Q: The site on this target, an HPr-rel-A system PqqD family peptide chaperone from Burkholderiales, has a large tryptophan sitting on one of its strands. How does a nanobody engage that surface?

The target sequence is: MRWRSAPDDEFLWAEWDREFVVFHRPSGQTHFVNAASAALLREILLEPMDALDASRALAAQSPDATDPDADFARYVFGLLVRFEELGLVVRVSP

The starting nanobody is: DVQLVESGGGSVQAGGSLRLSCAASGRDVSYYKMAWFRQAPGKEREFVVAINLSGGRASYADSVKGRFTISVDNAKDTVYLQMNSLKPEDTAVYYCAAGPEEGLFGIGTLYWGLGTQVTVSS

In silico complex, binder last:
């Protein structure tokens, strides 16, 4: 299962204090997001990825740059499912 | 579900001041973040300011820094937006928004108020 962010022009971002707000134009919804969610939506998922590859890409942005464990990959999978429910990412068939 | 009620909008001359209020009710919102957004006719809704209801550091859009101040009355689950040195460019419908902190999933969807009109004449 692979996901990609919705087109960039669907998002309007605001940032403060390592925190983010995103307005999603098609849904009319606004969300508070943390730094991990922002990195996934704005940078990492510009290319289609599965949850494991996305978790590796996210972990690689950390100063501690270690391979993600199963718990971290499950956390990222949960984010991707939630993003999809909100229309912020789309599934891409292999 | 959460209800948000804005008040305090109106008309003012450039250089004037207004104070907006947004009261949240419904569920336990003590851990919510609250924000003000605004939308001028024909433009996209834009961020103005946000703060946690528990208190803490506020974050302002650059276009309002130094002129707008947000404050919290957490006993009443209410935020106030003091708007000073108003400009015609501040004319918009001002919307209050609130939602849970990002939490475990890193994302929290906001509830919206109906908005209050602010009009600044030159």
């Amino acid at each position: 299962m692979r996901w990609r962010s919705a087109p960039d022009d669907e998002f309007l971002w605001a940032e403060w204090d390592r925190e983010f707000v995103v307005f999603h134009r098609p849904s009319g919804q606004t969300h508070f997001v943390n730094a991990a969610s922002a990195a996934l939506l704005r940078e990492i998922l510009l290319e289609p990825m599965d949850a494991l590859d996305a978790s590796r890409a996210l972990a690689a942005q950390s100063p501690d740059a270690t391979d993600p464990d199963a718990d971290f990959a499950r956390y990222v999978f949960g984010l991707l499912v939630r993003f999809e429910e909100l229309g912020l990412v789309v599934r891409v068939s292999p | 579900d959460v209800q948000l009620v804005e008040s305090g909008g109106g008309s003012v001359q450039a250089g004037g001041s207004l104070r907006l209020s947004c009261a949240a009710s419904g569920r336990d919102v003590s851990y919510y973040k609250m924000a003000w957004f605004r939308q001028a006719p024909g433009k996209e809704r834009e961020f103005v300011v946000a703060i946690n209801l528990s208190g803490g550091r506020a974050s302002y859009a650059d276009s309002v820094k130094g002129r707008f101040t947000i404050s919290v009355d957490n006993a009443k689950d209410t935020v106030y937006l003091q708007m000073n040195s108003l400009k015609p460019e501040d004319t918009a419908v001002y919307y209050c928004a609130a939602g849970p902190e990002e939490g475990l999933f890193g994302i929290g969807t906001l509830y919206w108020g109906l908005g209050t009109q602010v009009t600044v004449s030159s």

A: The structures and outcomes that follow are computed rather than measured, each effect reflecting how well a modelled interface rates. Numbering is sequential along each chain, with no antibody scheme.

The tryptophan is target W16, which meets binder A50 and S59 in CDR2. Nearby, binder K33 forms a salt bridge with target E19. The nanobody's CDR3 runs along the target strand from T30 to V33, making backbone hydrogen bonds, and reaches helical residues such as F83 and L86. Framework residues take part too, with binder E44 paired to target R25. Each step makes substitutions in the running best and is compared with it.

Q: The first step is K33->Y/L104->G/L110->V, across CDR1 and CDR3. What happens?

A: Predicted affinity falls sharply, and the starting design stays. Binder K33 had its salt bridge with target E19, L104 grazed target Y75, and L110 lay against target T30, H31 and F32. The variant cannot be placed reliably, so its contacts are unknown. Tyrosine cannot supply lysine's charge, a plausible cost, but this step does not separate the three substitutions.

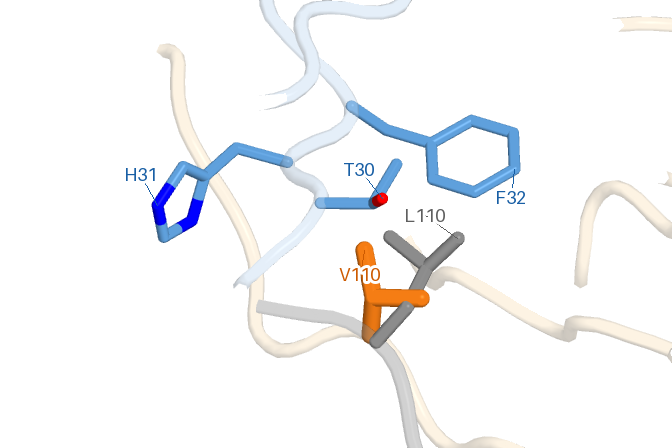
L110->V is shown by target T30, H31 and F32, with the old side chain gray, the new one orange and target residues blue. In every panel, a dashed line is a polar contact in that particular model; some don't hold up in repeat predictions, and the text doesn't count them.

Q: What about G99->I, at the start of CDR3?

A: It is predicted to be advantageous and becomes the running best. Glycine only brushed target F32, whereas isoleucine rests against both F32 and W16. A branched hydrocarbon suits aromatic faces, and it probably fills space that glycine left empty. Other contacts shift as well: binder F37 moves from target T30 to A14, and binder K33 leaves target F32 to lie closer along E19.

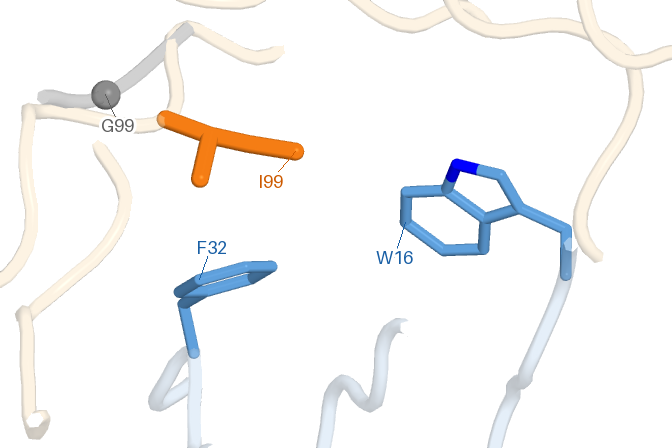
G99->I is shown by target W16 and F32, with the old binder laid onto the new pose.

Q: And I107->L, further along CDR3?

A: This is predicted to weaken binding greatly, so isoleucine stays. It sat against target V33, L79 and F83, a hydrophobic patch where strand meets helix. With leucine, no dependable arrangement emerges. The two side chains have the same size but branch at different carbons, which suggests that shape matters here as well as hydrophobicity.

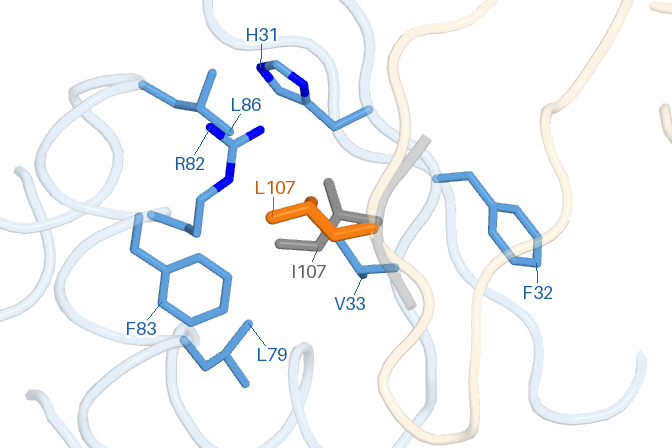
I107->L is shown among target H31, F32, V33, L79, R82, F83 and L86.

Q: How does K33->R/A50->I/S59->F fare, in CDR1 and CDR2?

A: Predicted affinity falls, and the set is dropped. Arginine keeps the salt bridge with target E19 and touches F32, while isoleucine meets target W16 as alanine did. Phenylalanine lies against target W16 and D17 but lacks serine's hydrogen bond to D17. That lost bond, or crowding around the tryptophan, could be responsible, though no single substitution can be blamed.

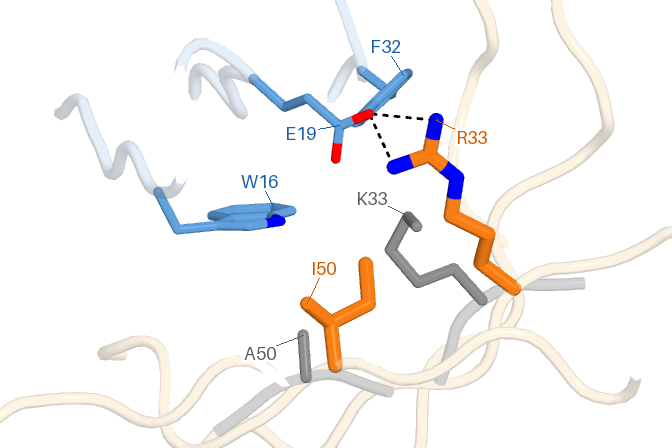
K33->R and A50->I are shown with target W16, E19 and F32.

Q: What does L110->V do by itself?

A: Alone, it is predicted to strengthen binding, and it joins G99->I in the running best. Valine keeps leucine's contacts with target V21, T30, H31 and F32, including the backbone hydrogen bond to T30, so the contacts do not explain the gain. Valine favors extended backbones and may steady this stretch against the target strand. Its presence in the first step shows how a combination can hide a useful substitution.

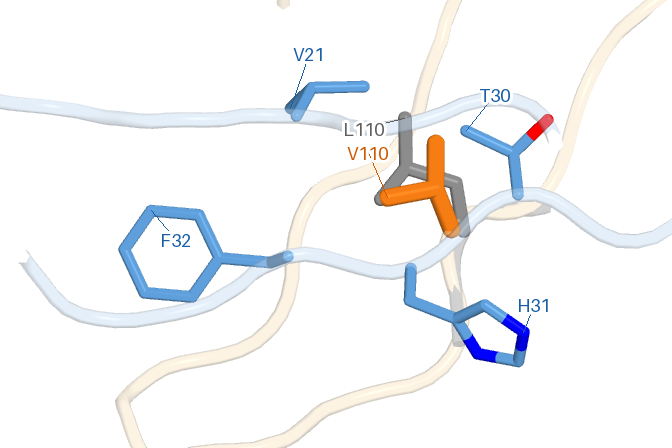
L110->V is shown against target V21, T30, H31 and F32.

Q: Next is F105->L/G106->N/G108->P, all in CDR3. What is the outcome?

A: The trio is predicted to be severely damaging and is discarded. Binder F105 lay along target Y75, G78, L79 and R82, while G106 and G108 made backbone hydrogen bonds with target N34 and F32 respectively. The variant has no trustworthy placement. Proline lacks an amide hydrogen and restricts the backbone, so it could disrupt strand pairing, but its share of the loss is unknown.

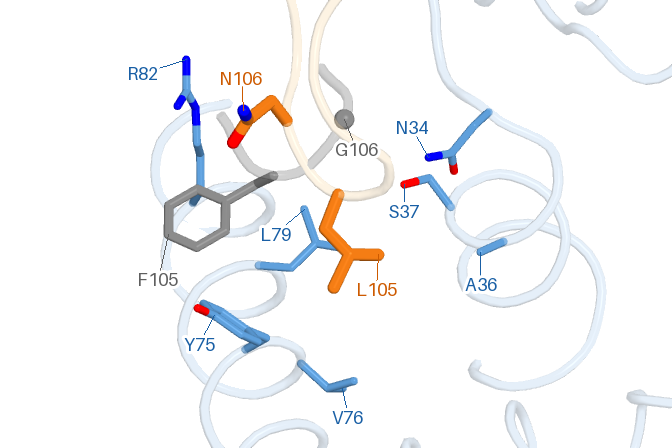
F105->L and G106->N are shown near target N34, S37, Y75, L79 and R82.

Q: What comes of N52->R in CDR2?

A: It is predicted to be tolerated, with essentially no change, and the running best keeps asparagine. Neither side chain holds a lasting contact with the target. The added positive charge apparently finds no partner in this design.

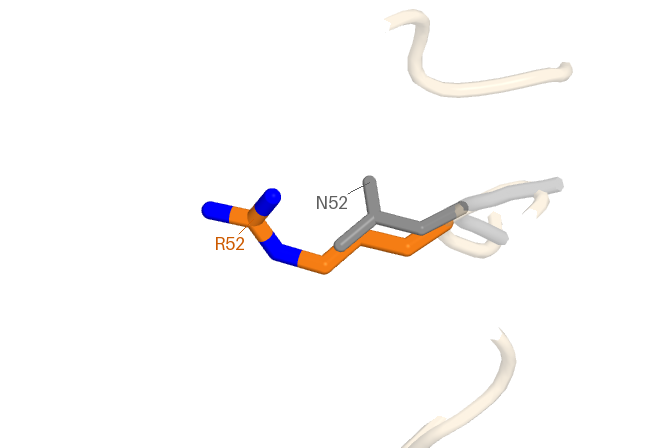
N52->R is shown, with no target residue close enough to be drawn.

Q: And A50->G/G106->F/T109->V, in CDR2 and CDR3?

A: Predicted affinity drops steeply, and none of the three is kept. Binder A50 touched target W16, G106 bonded through its backbone to target N34, and T109 only skimmed target T30. The new complex is too uncertain to read. Removing alanine's methyl group or forcing a ring into a glycine position might each do harm.

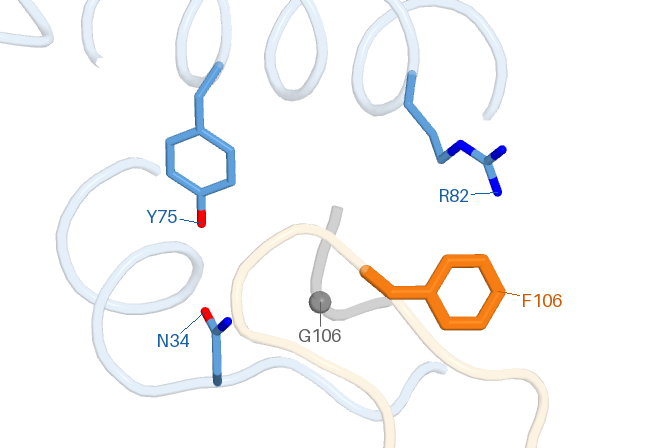
G106->F is shown near target N34, Y75 and R82.

Q: What is the effect of S59->D in CDR2?

A: It is predicted to weaken binding, so serine remains. In the running best, serine only lightly touches target W16 and D17. Aspartate makes fuller contact with both, but brings its negative charge close to that of D17. Repulsion probably outweighs the extra contact.

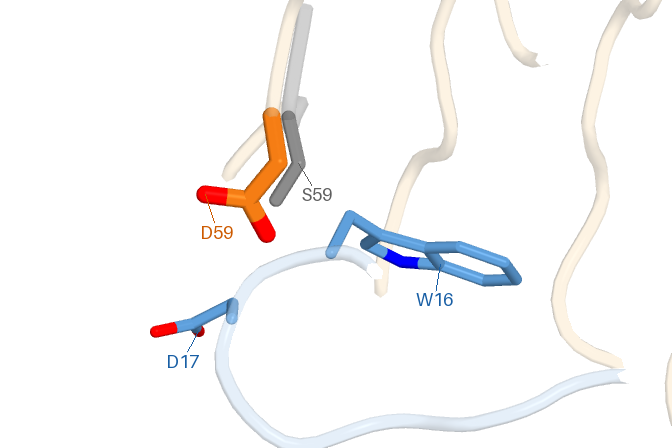
S59->D is shown beside target W16 and D17.

Q: How about P100->V/F105->T/G108->F in CDR3?

A: A large fall in predicted affinity rules this set out. Binder P100 rested on target F32, F105 covered the target helix from Y75 to R82, and G108 paired with the backbone of target F32. No convincing complex appears for the variant. Threonine offers the helix much less hydrophobic surface, and a ring at 108 may crowd the strand, but these remain guesses.

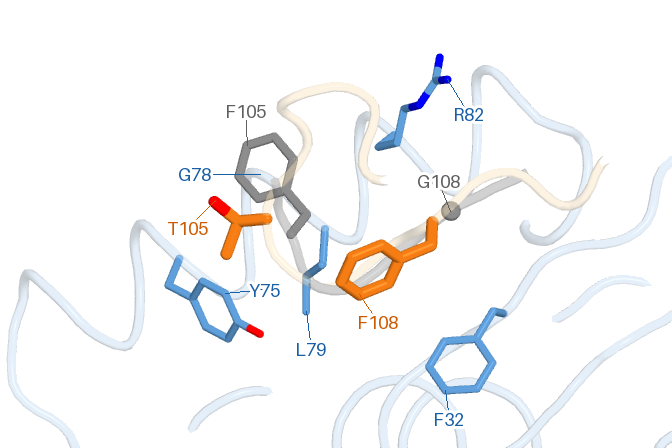
F105->T and G108->F are shown with target F32, Y75, G78, L79 and R82.

Q: What follows from A50->P/P100->L/G106->A?

A: These are predicted to be highly damaging, and the running best stands. The original residues met target W16, F32 and N34 respectively, and where their replacements sit is unresolved. Moving prolines and replacing a glycine all alter the shapes a backbone can adopt, so the loops may no longer fit.

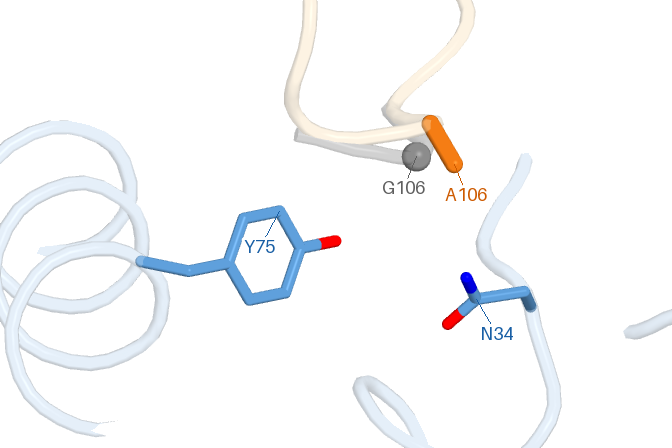
G106->A is shown near target N34 and Y75.

Q: What does T109->I do in CDR3?

A: Predicted affinity falls, and threonine is retained. It was only fleetingly in touch with target T30, and isoleucine does little more, grazing T30 and H31. The contacts give no clear reason, though a larger hydrophobic side chain with little to bury against may be a poor trade for a hydroxyl.

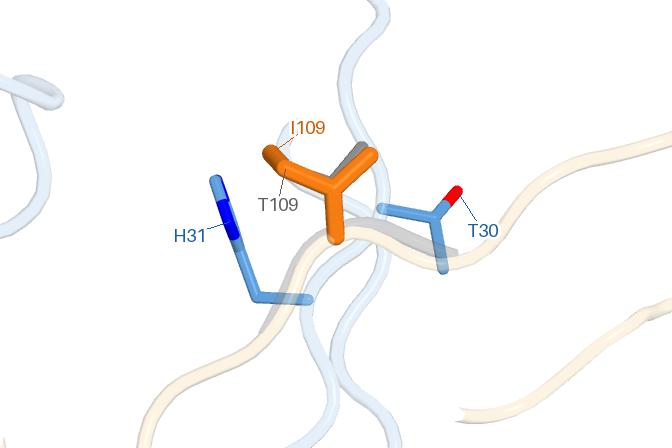
T109->I is shown by target T30 and H31.

Q: And G106->Q, on its own?

A: This is predicted to be damaging, so glycine stays. Its backbone hydrogen bond with target N34 gives way to glancing contacts with target F32, V33, N34, S37 and Y75, and binder I107 shifts from target L79 toward H31. Every variant so far with a side chain at 106 does worse, consistent with a loop that needs glycine's flexibility, although only this step isolates the position.

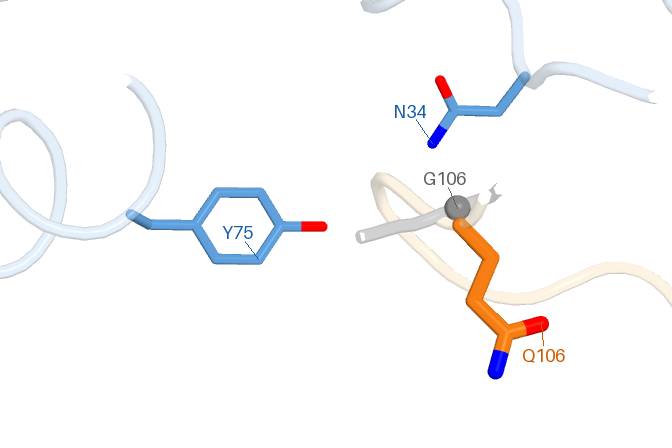
G106->Q is shown near target N34 and Y75.

Q: What happens with V110->T?

A: It is predicted to weaken binding drastically, and valine is kept. Valine lay against target V21, T30, H31 and F32, while the threonine variant settles into no reliable position. Threonine has nearly the same shape, with a hydroxyl in place of a methyl, so this spot seems to need a nonpolar side chain.

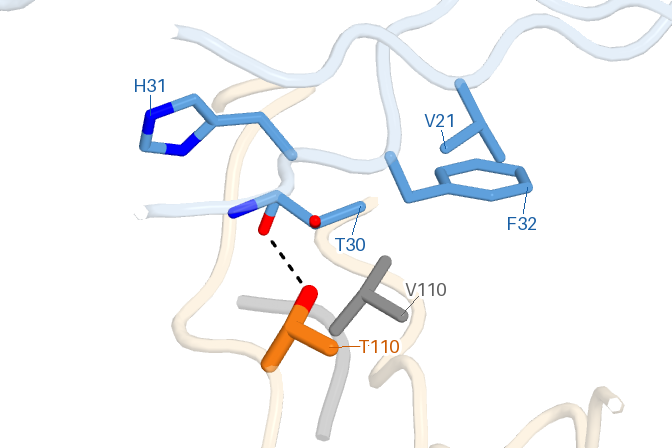
V110->T is shown with target V21, T30, H31 and F32.

Q: How does S59->G fare?

A: Predicted affinity falls a long way, and serine stays. Serine's light touch on target W16 and D17 shrinks to W16 alone, and binder F37 loses its contact with W16. Such small changes hardly explain so large a loss. Glycine may loosen this part of the nanobody.

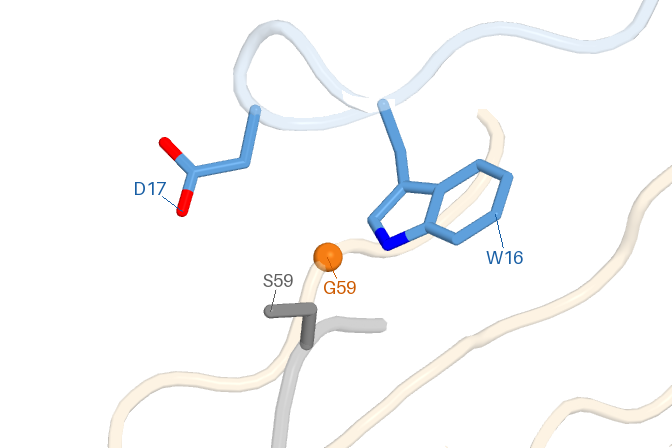
S59->G is shown beside target W16 and D17.

Q: What about M34->R/P100->D/F105->L, in CDR1 and CDR3?

A: Predicted affinity rises, and all three enter the running best. Binder position 34 has no persistent target contact before or after. Aspartate at 100 gives up proline's contact with target F32, which binder K33 and E101 now touch, though E101 also comes near the like charge of target E19. Leucine at 105 still covers target Y75, G78 and L79, but loses R82 and the backbone hydrogen bond to Y75.

Binder G106 also loses its bond with target N34, and V110 leaves target H31 and F32. The contacts therefore do not account for the gain. CDR3 may sit better overall, but no one substitution can take the credit.

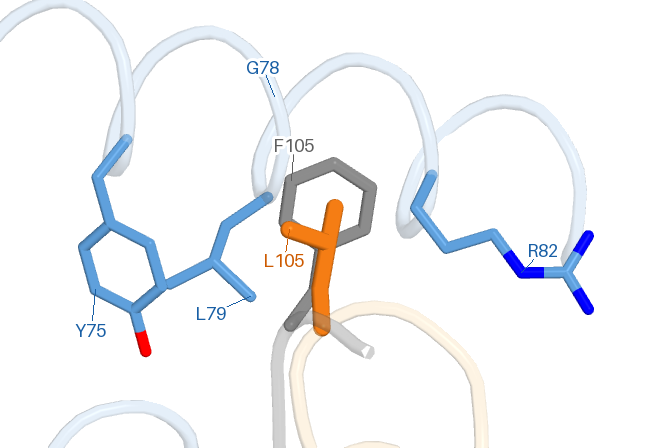
F105->L is shown along target Y75, G78, L79 and R82.

Q: What is the result of K33->R/N52->R/L104->G, one in each CDR?

A: The combination is predicted to weaken binding and is not carried forward. Both arginines form salt bridges with target E19, but position 33 no longer touches target F32. Glycine gives up leucine's slight contact with target R82, and neighboring binder L105 comes off target Y75, G78 and L79. Losing the helix may cost more than is gained from the extra salt bridge and from binder G106 bonding again to target N34 and S37.

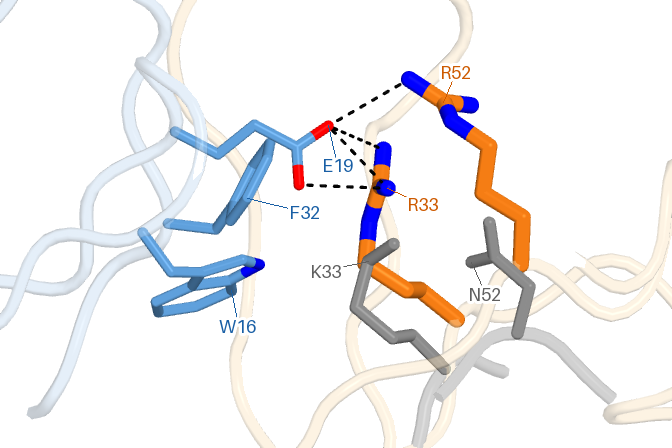
K33->R and N52->R are shown with target W16, E19 and F32.

Q: And V110->Q?

A: It is predicted to be very damaging, so valine remains. Valine sat against target V21 and T30, with its backbone bonded to T30, and the glutamine variant cannot be positioned with any certainty. As with threonine, a polar group seems unwelcome beside target V21.

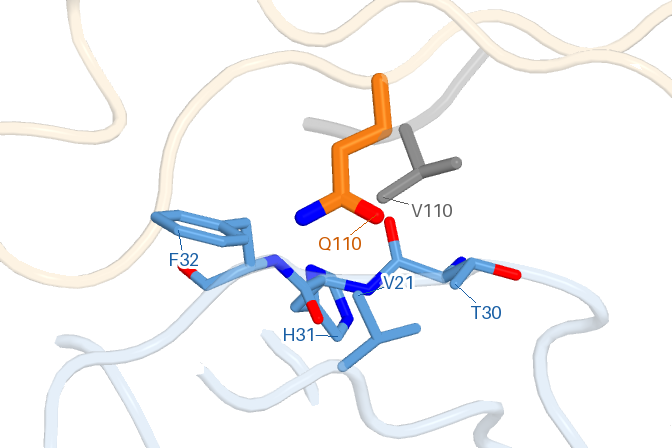
V110->Q is shown by target V21, T30, H31 and F32, with the variant laid onto the earlier design's pose.

Q: What does K33->R/L105->V/G108->Y give?

A: It brings a steep fall in predicted affinity and is set aside. Arginine keeps the salt bridge with target E19 but leaves F32. Tyrosine retains the backbone bond with target F32 and adds side-chain contact there. Valine makes a backbone hydrogen bond to target Y75 but no longer covers the helix, where binder L104 moves in. Binder I99 also loses target W16, so the bulky tyrosine may be displacing the loop, though the three effects cannot be separated.

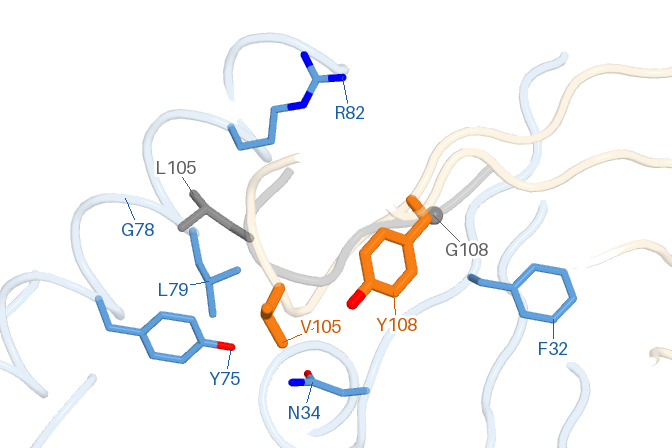
L105->V and G108->Y are shown with target F32, N34, Y75, G78, L79 and R82.

Q: Which design is best overall?

A: The one carrying M34->R/G99->I/P100->D/F105->L/L110->V. It is predicted to bind far more strongly than the start, and its modelled interface is confident.

Its sequence is: DVQLVESGGGSVQAGGSLRLSCAASGRDVSYYKRAWFRQAPGKEREFVVAINLSGGRASYADSVKGRFTISVDNAKDTVYLQMNSLKPEDTAVYYCAAIDEEGLLGIGTVYWGLGTQVTVSS

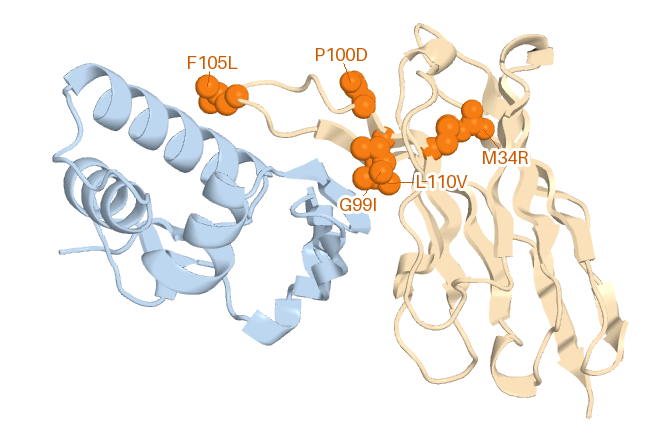
The whole final complex is shown, with the target pale blue, the binder pale orange and the side chains that differ from the start as orange spheres.

Q: So what does this target want from a binder?

A: The predictions favor well-fitted hydrophobic side chains around a backbone pairing with the target strand, made by binder G108 with target F32 and binder V110 with target T30. Isoleucine at binder 99 spans target W16 and F32. Isoleucine at 107 sits among target H31, L79, R82 and F83, and valine at 110 meets target V21. Leucine or phenylalanine at 105 covers the helix at target Y75, G78 and L79.

Around that core, binder F37, F47 and A50 meet target W16, and the small, neutral S59 hydrogen-bonds to target D17. Binder K33 pairs with target E19, and binder E44 with target R25.

The predictions disfavor leucine at binder 107, polar side chains at 110, isoleucine at 109, aspartate or glycine at 59, and replacing the glycine at 106. Arginine at 33 and replacements for G108 appear only in combinations that lose predicted affinity, so the case against them is weaker. Added contacts or salt bridges alone are a poor guide here, and the predictions favor keeping CDR3 seated against both strand and helix.